# Designing a nanobody against a hemerythrin-like protein

The target is a hemerythrin-like domain-containing protein from Alphaproteobacteria.

Target sequence: MTENVPIHDLAELTRFIETRYHAHHREQLPPLVDLAEKVETVHFGDKDVPEGLSDLLRRIIGEMEAHMKKEELILFPAIRIGGMPGIENPIAVMRADHDDHVQEVAEIRRLTHDLALPDGACRTWAVLYAGLAEFISDLEEHIRLENDVLFPQFETQGARHV

Starting nanobody, numbered sequentially along the chain: QVQLQESGGGLVQAGGSLRLSCATSTHTFTPWAMAWFRQAPGKEREFVAVLNILLVTTDYANSVKNRFTISRDNAKNTVYLQMNSLKPEDTAVYYCAAQTLIGDTRDPNYYDNWGQGTQVTVSS

Co-folded model of the target and the binder:
């Protein structure tokens, strides 16, 4: 089902991103850490166990929080008032943070064999991989909205034509 | 995880100059701020200088204004503290620190990553 994304009002888009993605990621990730820890502990020694996944997810929580706070407290307020001098620098920093998140998603897929649930996997393992798939899908759309819809409105490409 | 390594400390005569360096990881998320703090024996750790990475702004403790300059070399992921007109009162261990979450940039309790420190000794 397609969500009603306010792509025609950038101020509304920033608020939509904060509520739909930033707040949602904060709720999504801690339970996934707990599930990953349980799978790693209960199934220790199984060849398909995603060893290191819980540690990776804890790192993602900290990095995501630092990233989202830069947007929530600095960049998005500036966007809502029409921009700020030198806005291209914070935007470049956000794009670099997004590249790091893309690499972290690739590591999740490596550890889980592309979220392939092993034969006979327990309920906890199945819930974990379903939750990871949802998180990855949400994060990819979150990054797309920022990189492809929001940020281009404030980058120097337009300045060359004026 | 930001990993910080200071260098450039040493012994220098009063009135001299010294440049401290702080190398940061090239593959970590960009911190909100990078700062220098110092701690003399028997004293609390005190703020020296800060660079806000996103906004490219600087701030200094009054005791070092116009003598010290904080800067960054983006190509090397290195933050510097240029210290000129050094005084014996500048003698301390100097710490590089990174603040990943936004907070009070002068308060050491808001810094979550610290280097090991480098000794600066200014002789009379």
């Amino acid at each position: 089902m397609t969500e009603n994304v306010p792509i025609h009002d950038l101020a509304e888009l920033t608020r939509f991103i904060e509520t739909r993605y930033h707040a949602h990621h904060r709720e999504q990730l801690p339970p996934l850490v707990d599930l990953a820890e349980k799978v790693e502990t209960v199934h220790f020694g199984d060849k398909d166990v995603p060893e290191g996944l819980s540690d990776l997810l804890r790192r993602i929580i900290g990095e995501m929080e630092a990233h989202m706070k830069k947007e929530e407290l600095i960049l998005f307020p500036a966007i809502r008032i029409g921009g700020m001098p030198g806005i291209e620098n914070p935007i470049a920093v956000m794009r670099a943070d997004h590249d790091d998140h893309v690499q972290e998603v690739a590591e999740i897929r490596r550890l889980t064999h592309d979220l392939a649930l092993p034969d006979g996997a327990c309920r906890t393992w199945a819930v974990l991989y379903a939750g990871l798939a949802e998180f990855i899908s949400d994060l990819e759309e979150h990054i797309r909205l920022e990189n492809d819809v929001l940020f281009p409105q404030f980058e120097t490409q337009g300045a060359r034509h004026v | 995880q930001v990993q910080l390594q200071e260098s450039g400390g040493g012994l220098v005569q009063a009135g001299g100059s010294l440049r401290l360096s702080c190398a940061t990881s090239t593959h970590t998320f960009t911190p909100w701020a990078m700062a220098w703090f110092r701690q003399a024996p028997g004293k609390e750790r005190e703020f020296v200088a800060v660079l806000n990475i996103l906004l490219v702004t600087t701030d200094y403790a009054n005791s070092v204004k116009n003598r010290f300059t904080i800067s960054r070399d983006n190509a090397k992921n290195t933050v510097y503290l240029q210290m000129n007109s050094l005084k014996p009162e500048d003698t301390a261990v100097y710490y590089c620190a990174a603040q990943t979450l936004i907070g009070d940039t002068r308060d050491p309790n808001y810094y979550d990553n610290w280097g090991q420190g480098t000794q600066v000794t200014v002789s009379s």

All structures and effects described here come from computation, not from experiment.

## 1. Mutant L54D

L54D likely disfavors complex formation. The binder's Leu54, in CDR2, rests against the target's Lys70, Pro90 and Val93, and its backbone hydrogen-bonds to Asn89. The mutant cannot be placed reliably on the target. Aspartate is short and charged, and probably pays to shed its water beside proline and valine. The starting sequence remains the working design.

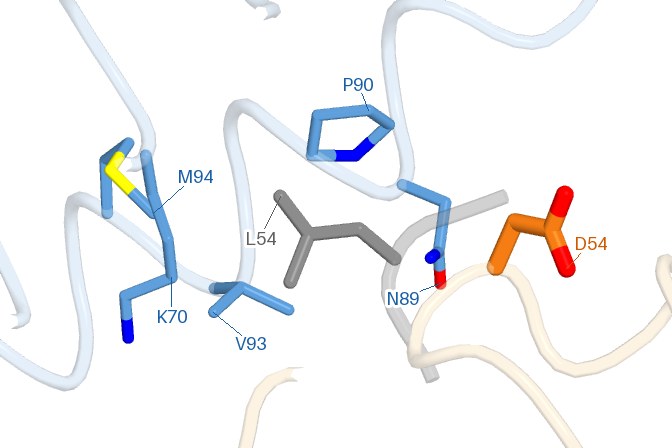
L54D overlaid on the earlier pose near Lys70, Pro90 and Val93, with the old side chain gray, the new one orange and target residues blue. Dashes in these pictures mark polar contacts in a single prediction; the discussion ignores those that don't recur across predictions.

## 2. Mutant F29L+I102V

The F29L+I102V mutant is predicted to bind the target less well. In CDR1, Phe29 lies against the target's Glu63, His67, Asp97, Asp100 and His101, while Ile102 in CDR3 meets the target's Leu73. Both replacements are smaller, and leucine lacks the flat ring that may suit this broad site. The mutant's position is uncertain, and the two effects cannot be separated. Neither change is kept.

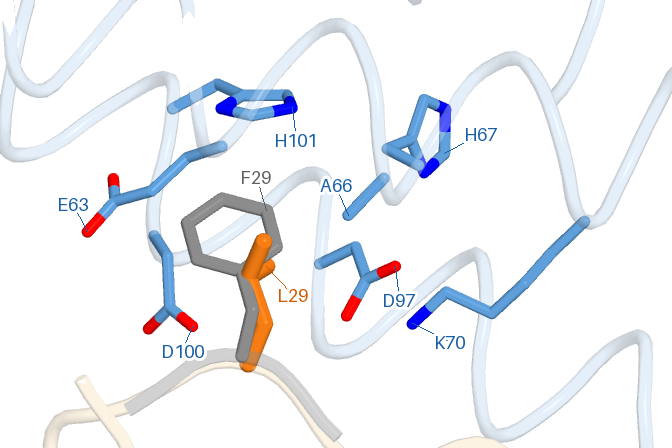
F29L with the target's Glu63, His67, Asp97, Asp100 and His101.

## 3. Mutant L101N

There is reason to expect that L101N weakens binding. Leu101, in CDR3, covers the target's helical residues Glu65 and Ala66, and with asparagine no dependable binding arrangement emerges. A polar amide is probably a poor cover for an alanine methyl group and the carbon stem of a glutamate. Leucine stays.

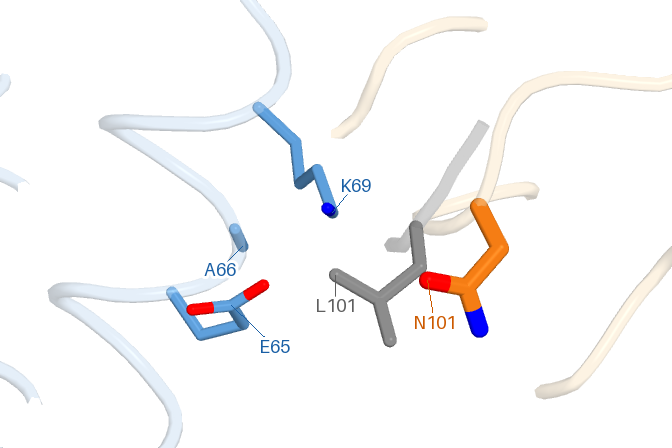
L101N beside the target's Glu65, Ala66 and Lys69.

## 4. Mutant I53N+T100Y

According to the prediction, I53N+T100Y binds worse than the working design. Ile53 in CDR2 only grazes the target's Asn89, as Thr100 in CDR3 does the target's Ala66. Such light contacts do not explain the result, and the mutant's placement is too doubtful to reveal new ones. Both changes are dropped.

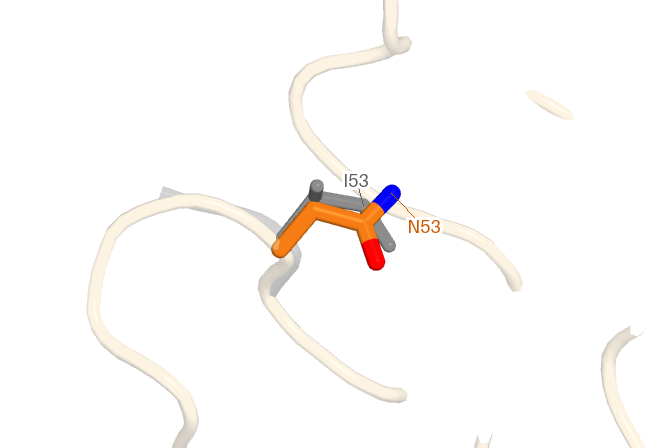
I53N overlaid on the earlier pose, with no target residue close enough to be drawn.

## 5. Mutant I53T+L54W

I53T+L54W presumably gives an inferior binder, and its modelled position is unreliable. Threonine makes the binder's position 53, at the fringe of the target's Asn89, more polar. Tryptophan brings a double ring to where Leu54 fits against the target's Lys70, Pro90 and Val93. The ring may be too large, or the loop may need its isoleucine. The working design is unchanged.

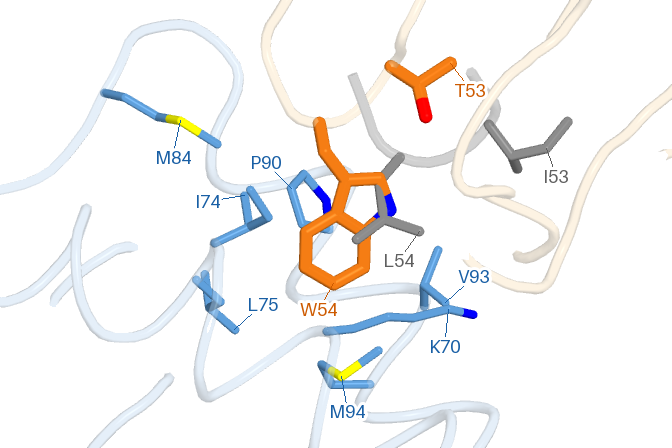
L54W and I53T, with target residues including Lys70, Ile74, Pro90 and Val93.

## 6. Mutant T28R

T28R likely favors complex formation, by a large margin. Thr28, in CDR1, only brushes the target's Asp100, whereas arginine lies firmly against it. A long, positive side chain plausibly suits this acidic helix, which also carries Asp97, Glu104 and Glu107. The predicted gain comes even though the target's Arg59 puts a like charge nearby. This mutant becomes the working design.

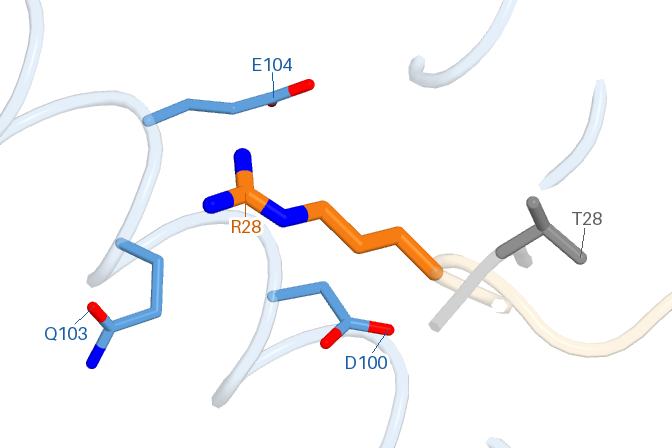
T28R with the target's Asp100, Gln103 and Glu104.

## 7. Mutant L55S

The L55S mutant is expected to bind far worse. Leu55, in CDR2, makes only glancing contact with the target's Ile74 and Met84, yet with serine the complex is no longer well defined. The contacts seem too light to explain so large an effect, though leucine may shelter these nonpolar residues or help shape its own loop. Leucine is retained.

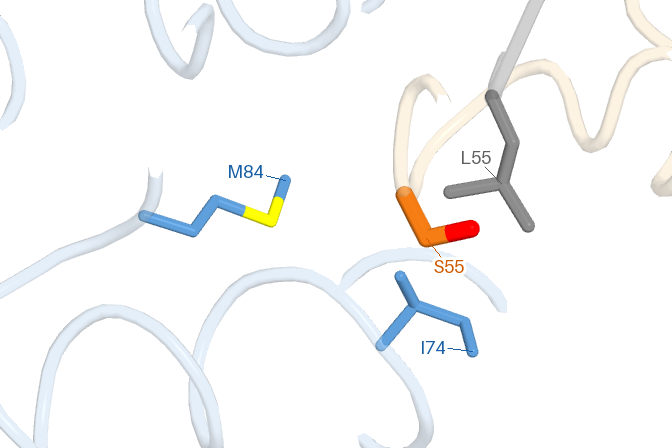
L55S near the target's Ile74 and Met84.

## 8. Mutant V56S

There are grounds to expect much weaker binding with V56S. In the working design, Val56 of CDR2 just reaches the target's Asn89, and the serine mutant finds no convincing position. That contact alone accounts poorly for the loss. Valine's branched, nonpolar side chain may also steady the loop in a way serine cannot. The change is discarded.

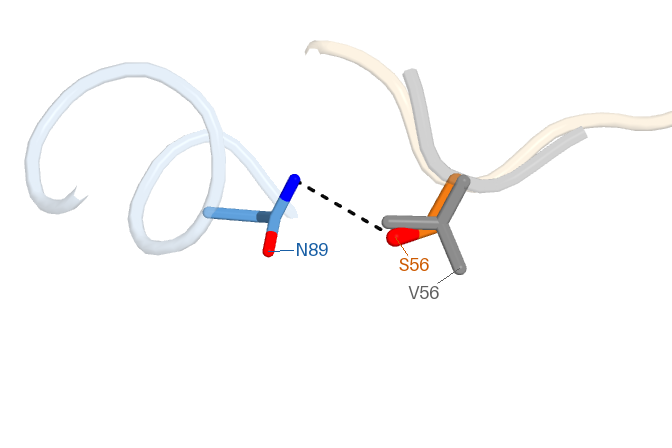
V56S beside the target's Asn89.

## 9. Mutant R28N

According to the prediction, R28N binds far worse than the working design. The binder's Arg28 lies along the target's Asp100, while the asparagine mutant cannot be located with any certainty. Asparagine, like the original threonine, is short and neutral, which suggests that reach, positive charge or both matter here. Arginine stays.

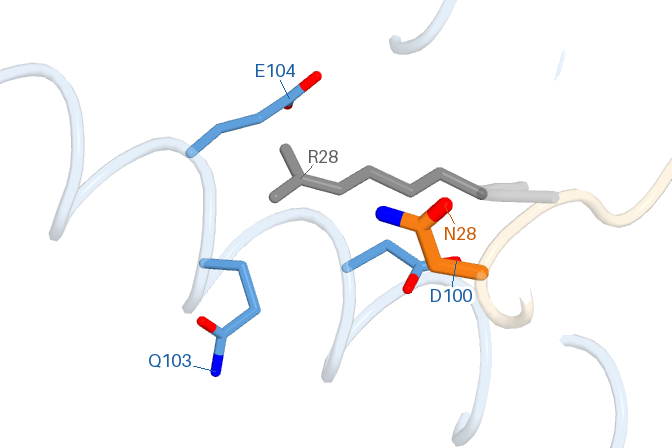
R28N overlaid on the earlier pose near the target's Asp100, Gln103 and Glu104.

## 10. Mutant T30D+L54S

T30D+L54S presumably makes the binder far inferior, and no trustworthy complex is modelled. Thr30 in CDR1 touches the target's Val93 and forms backbone hydrogen bonds with Lys70 and Asp97. Leu54 covers the target's Lys70, Ile74, Pro90 and Val93. Aspartate could repel Asp97, and serine could leave the nonpolar patch bare. Either might cause the loss, and neither is kept.

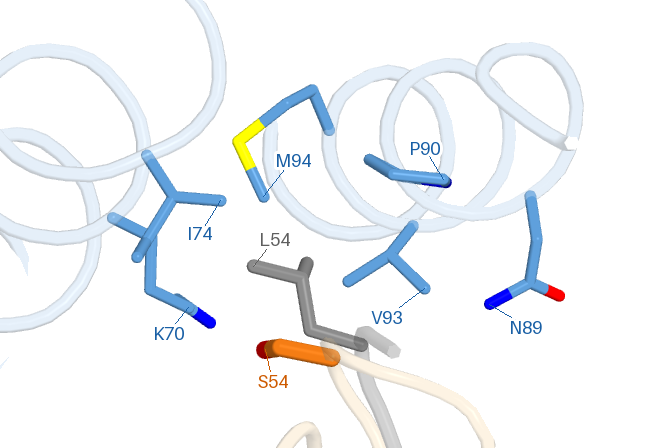
L54S overlaid on the earlier pose among the target's Lys70, Ile74, Pro90 and Val93.

## 11. Mutant F29A+V56P

F29A+V56P likely disfavors complex formation strongly. Phe29 spans the target's Glu63, Asp97, Asp100, His101 and Glu104, with a backbone hydrogen bond to Asp100, and alanine removes its whole ring. Proline replaces Val56 at the edge of the target's Asn89 and may distort CDR2. The mutant's placement is uncertain, and neither change can be singled out. Both are set aside.

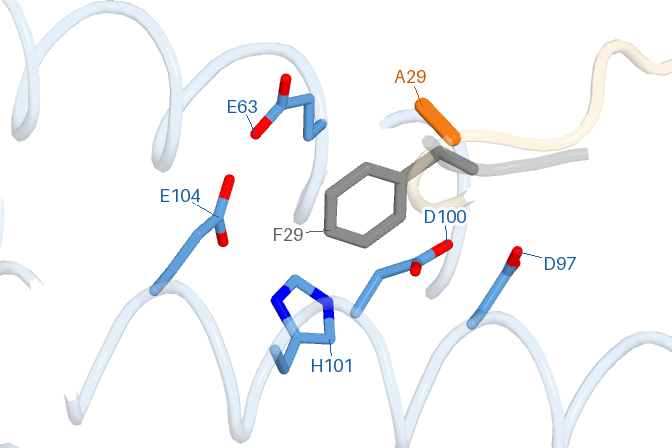
F29A overlaid on the earlier pose with the target's Glu63, Asp97, Asp100, His101 and Glu104.

## 12. Mutant I102T

The I102T mutant is predicted to bind less well. The binder's Ile102 sits against the target's Lys69 and Leu73, whereas threonine only skims Leu73. In CDR2, Leu54 also loses contact with the target's Val93. Threonine keeps the branched shape but is shorter and carries a hydroxyl, which probably suits this nonpolar spot poorly. The working design still carries T28R alone.

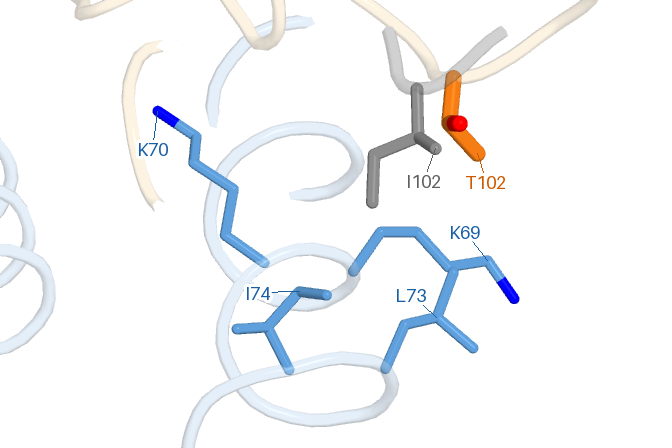
I102T with the target's Lys69, Lys70, Leu73 and Ile74.

## 13. Mutant L54F+I102V

There is reason to expect that L54F+I102V strengthens binding. Phe54 keeps leucine's contacts with the target's Lys70, Ile74, Pro90 and Val93, preserves the backbone hydrogen bond to Asn89, and also reaches Met94. Val102 stays on the target's Leu73 and exchanges Lys69 for Lys70, which the binder's Trp32 now touches too.

A single aromatic ring plausibly fills the nonpolar patch more completely, while valine matches threonine's size without its polarity. Neither change is tested alone, so the credit belongs to the pair. Both join T28R in the working design.

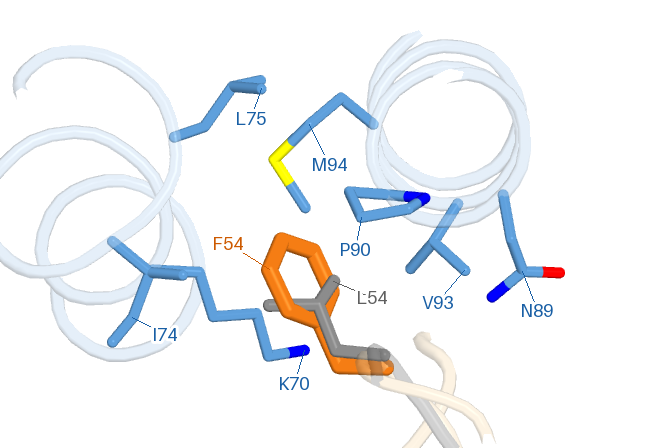
L54F among the target's Lys70, Ile74, Pro90, Val93 and Met94.

## 14. Mutant P31L+F54L

According to the prediction, P31L+F54L binds far worse than the working design, with no well-defined complex. Restoring Leu54 removes the ring that reaches the target's Met94. Pro31 in CDR1 hardly meets the target's Lys70, but its rigidity may hold the neighboring Phe29 and Thr30 in place. Earlier designs accommodate Leu54, which casts suspicion on P31L without proving it responsible. Neither change is kept.

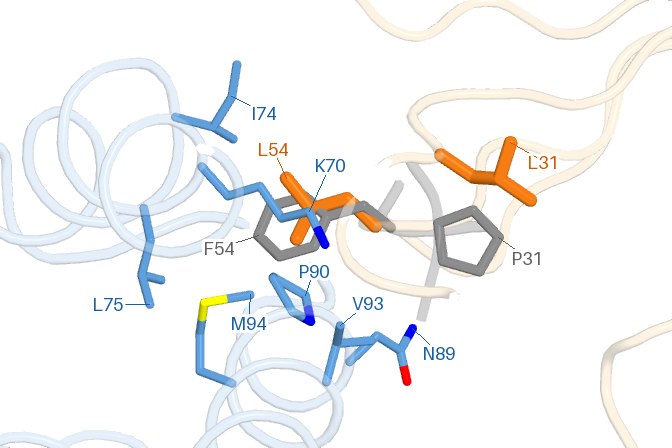
F54L and P31L, with target residues including Lys70, Pro90, Val93 and Met94.

## 15. Mutant V56A

V56A presumably yields a binder inferior to the working design. Alanine still meets the target's Asn89, as valine does, but the contacts of CDR1 shift. Arg28 gains contact with the target's Ala96 and salt bridges to Asp97 and Asp100. Meanwhile Phe29 loses the target's Glu63 and Asp97, along with its backbone hydrogen bond to Asp100.

The new salt bridges apparently do not repay the poorer seating of Phe29. Taken with V56S, this suggests that valine helps position the binder, so it stays.

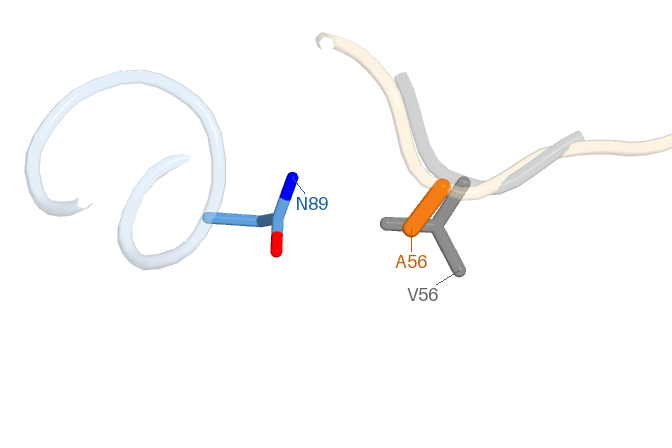
V56A beside the target's Asn89.

## 16. Mutant W32F+T100W

W32F+T100W likely favors complex formation. In CDR1, Phe32 keeps tryptophan's contacts with the target's Lys70 and Ile74. In CDR3, Trp100 touches the target's Ala66 and Lys70 as lightly as threonine does, and Val102 newly reaches the target's Ile74. The changes may let the loops settle together more snugly, but the contacts explain little and neither change can be credited alone. Both are carried forward.

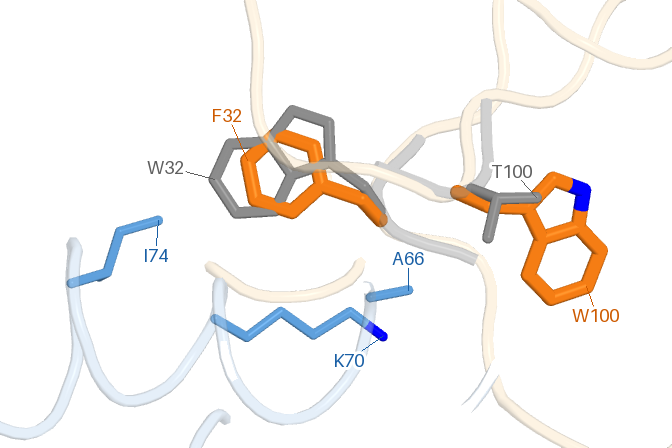
W32F and T100W with the target's Ala66, Lys70 and Ile74.

## What this target wants from a binder

The best design overall carries T28R+W32F+L54F+T100W+I102V. It is predicted to bind far better than the starting nanobody, and its interface is modelled with confidence.

Final sequence: QVQLQESGGGLVQAGGSLRLSCATSTHRFTPFAMAWFRQAPGKEREFVAVLNIFLVTTDYANSVKNRFTISRDNAKNTVYLQMNSLKPEDTAVYYCAAQWLVGDTRDPNYYDNWGQGTQVTVSS

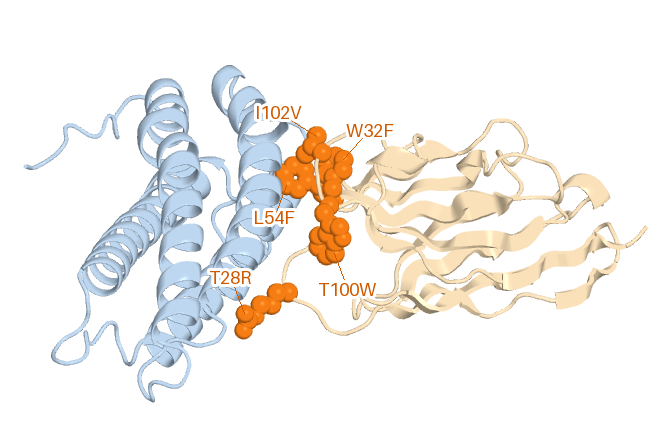
The final complex, with the target pale blue, the binder pale orange and side chains that differ from the start as orange spheres.

On the target's acidic helix, the predictions favor a long, positive side chain at binder position 28. The final Arg28 rests on the target's Asp100 and forms a salt bridge with Glu107. Beside it, the ring of Phe29 spreads from the target's Glu63 to His101 and Glu104, and Thr30 supplies backbone hydrogen bonds to the target's Lys70 and Asp97.

Elsewhere they favor nonpolar side chains of the right size. Phe54 covers the target's Ile74, Pro90, Val93 and Met94, while the backbone at binder positions 53 and 54 hydrogen-bonds to the target's Asn89. Phe32 lies on the target's Lys70 and Ile74, Leu101 on Glu65, Ala66 and Lys69, and Val102 on Lys70, Leu73 and Ile74. The evidence for Phe54 with Val102, and for Phe32 with Trp100, applies to each pair as a whole.

The predictions argue against a short, neutral residue at binder position 28, polar residues at 54, 55, 56, 101 and 102, and trimming Val56. Shrinking Phe29, replacing Ile53 or Pro31, and placing aspartate at 30 or tryptophan at 54 also fare poorly, though these appear only alongside other changes. Light contact does not make a residue dispensable, as Leu55 and Val56 suggest.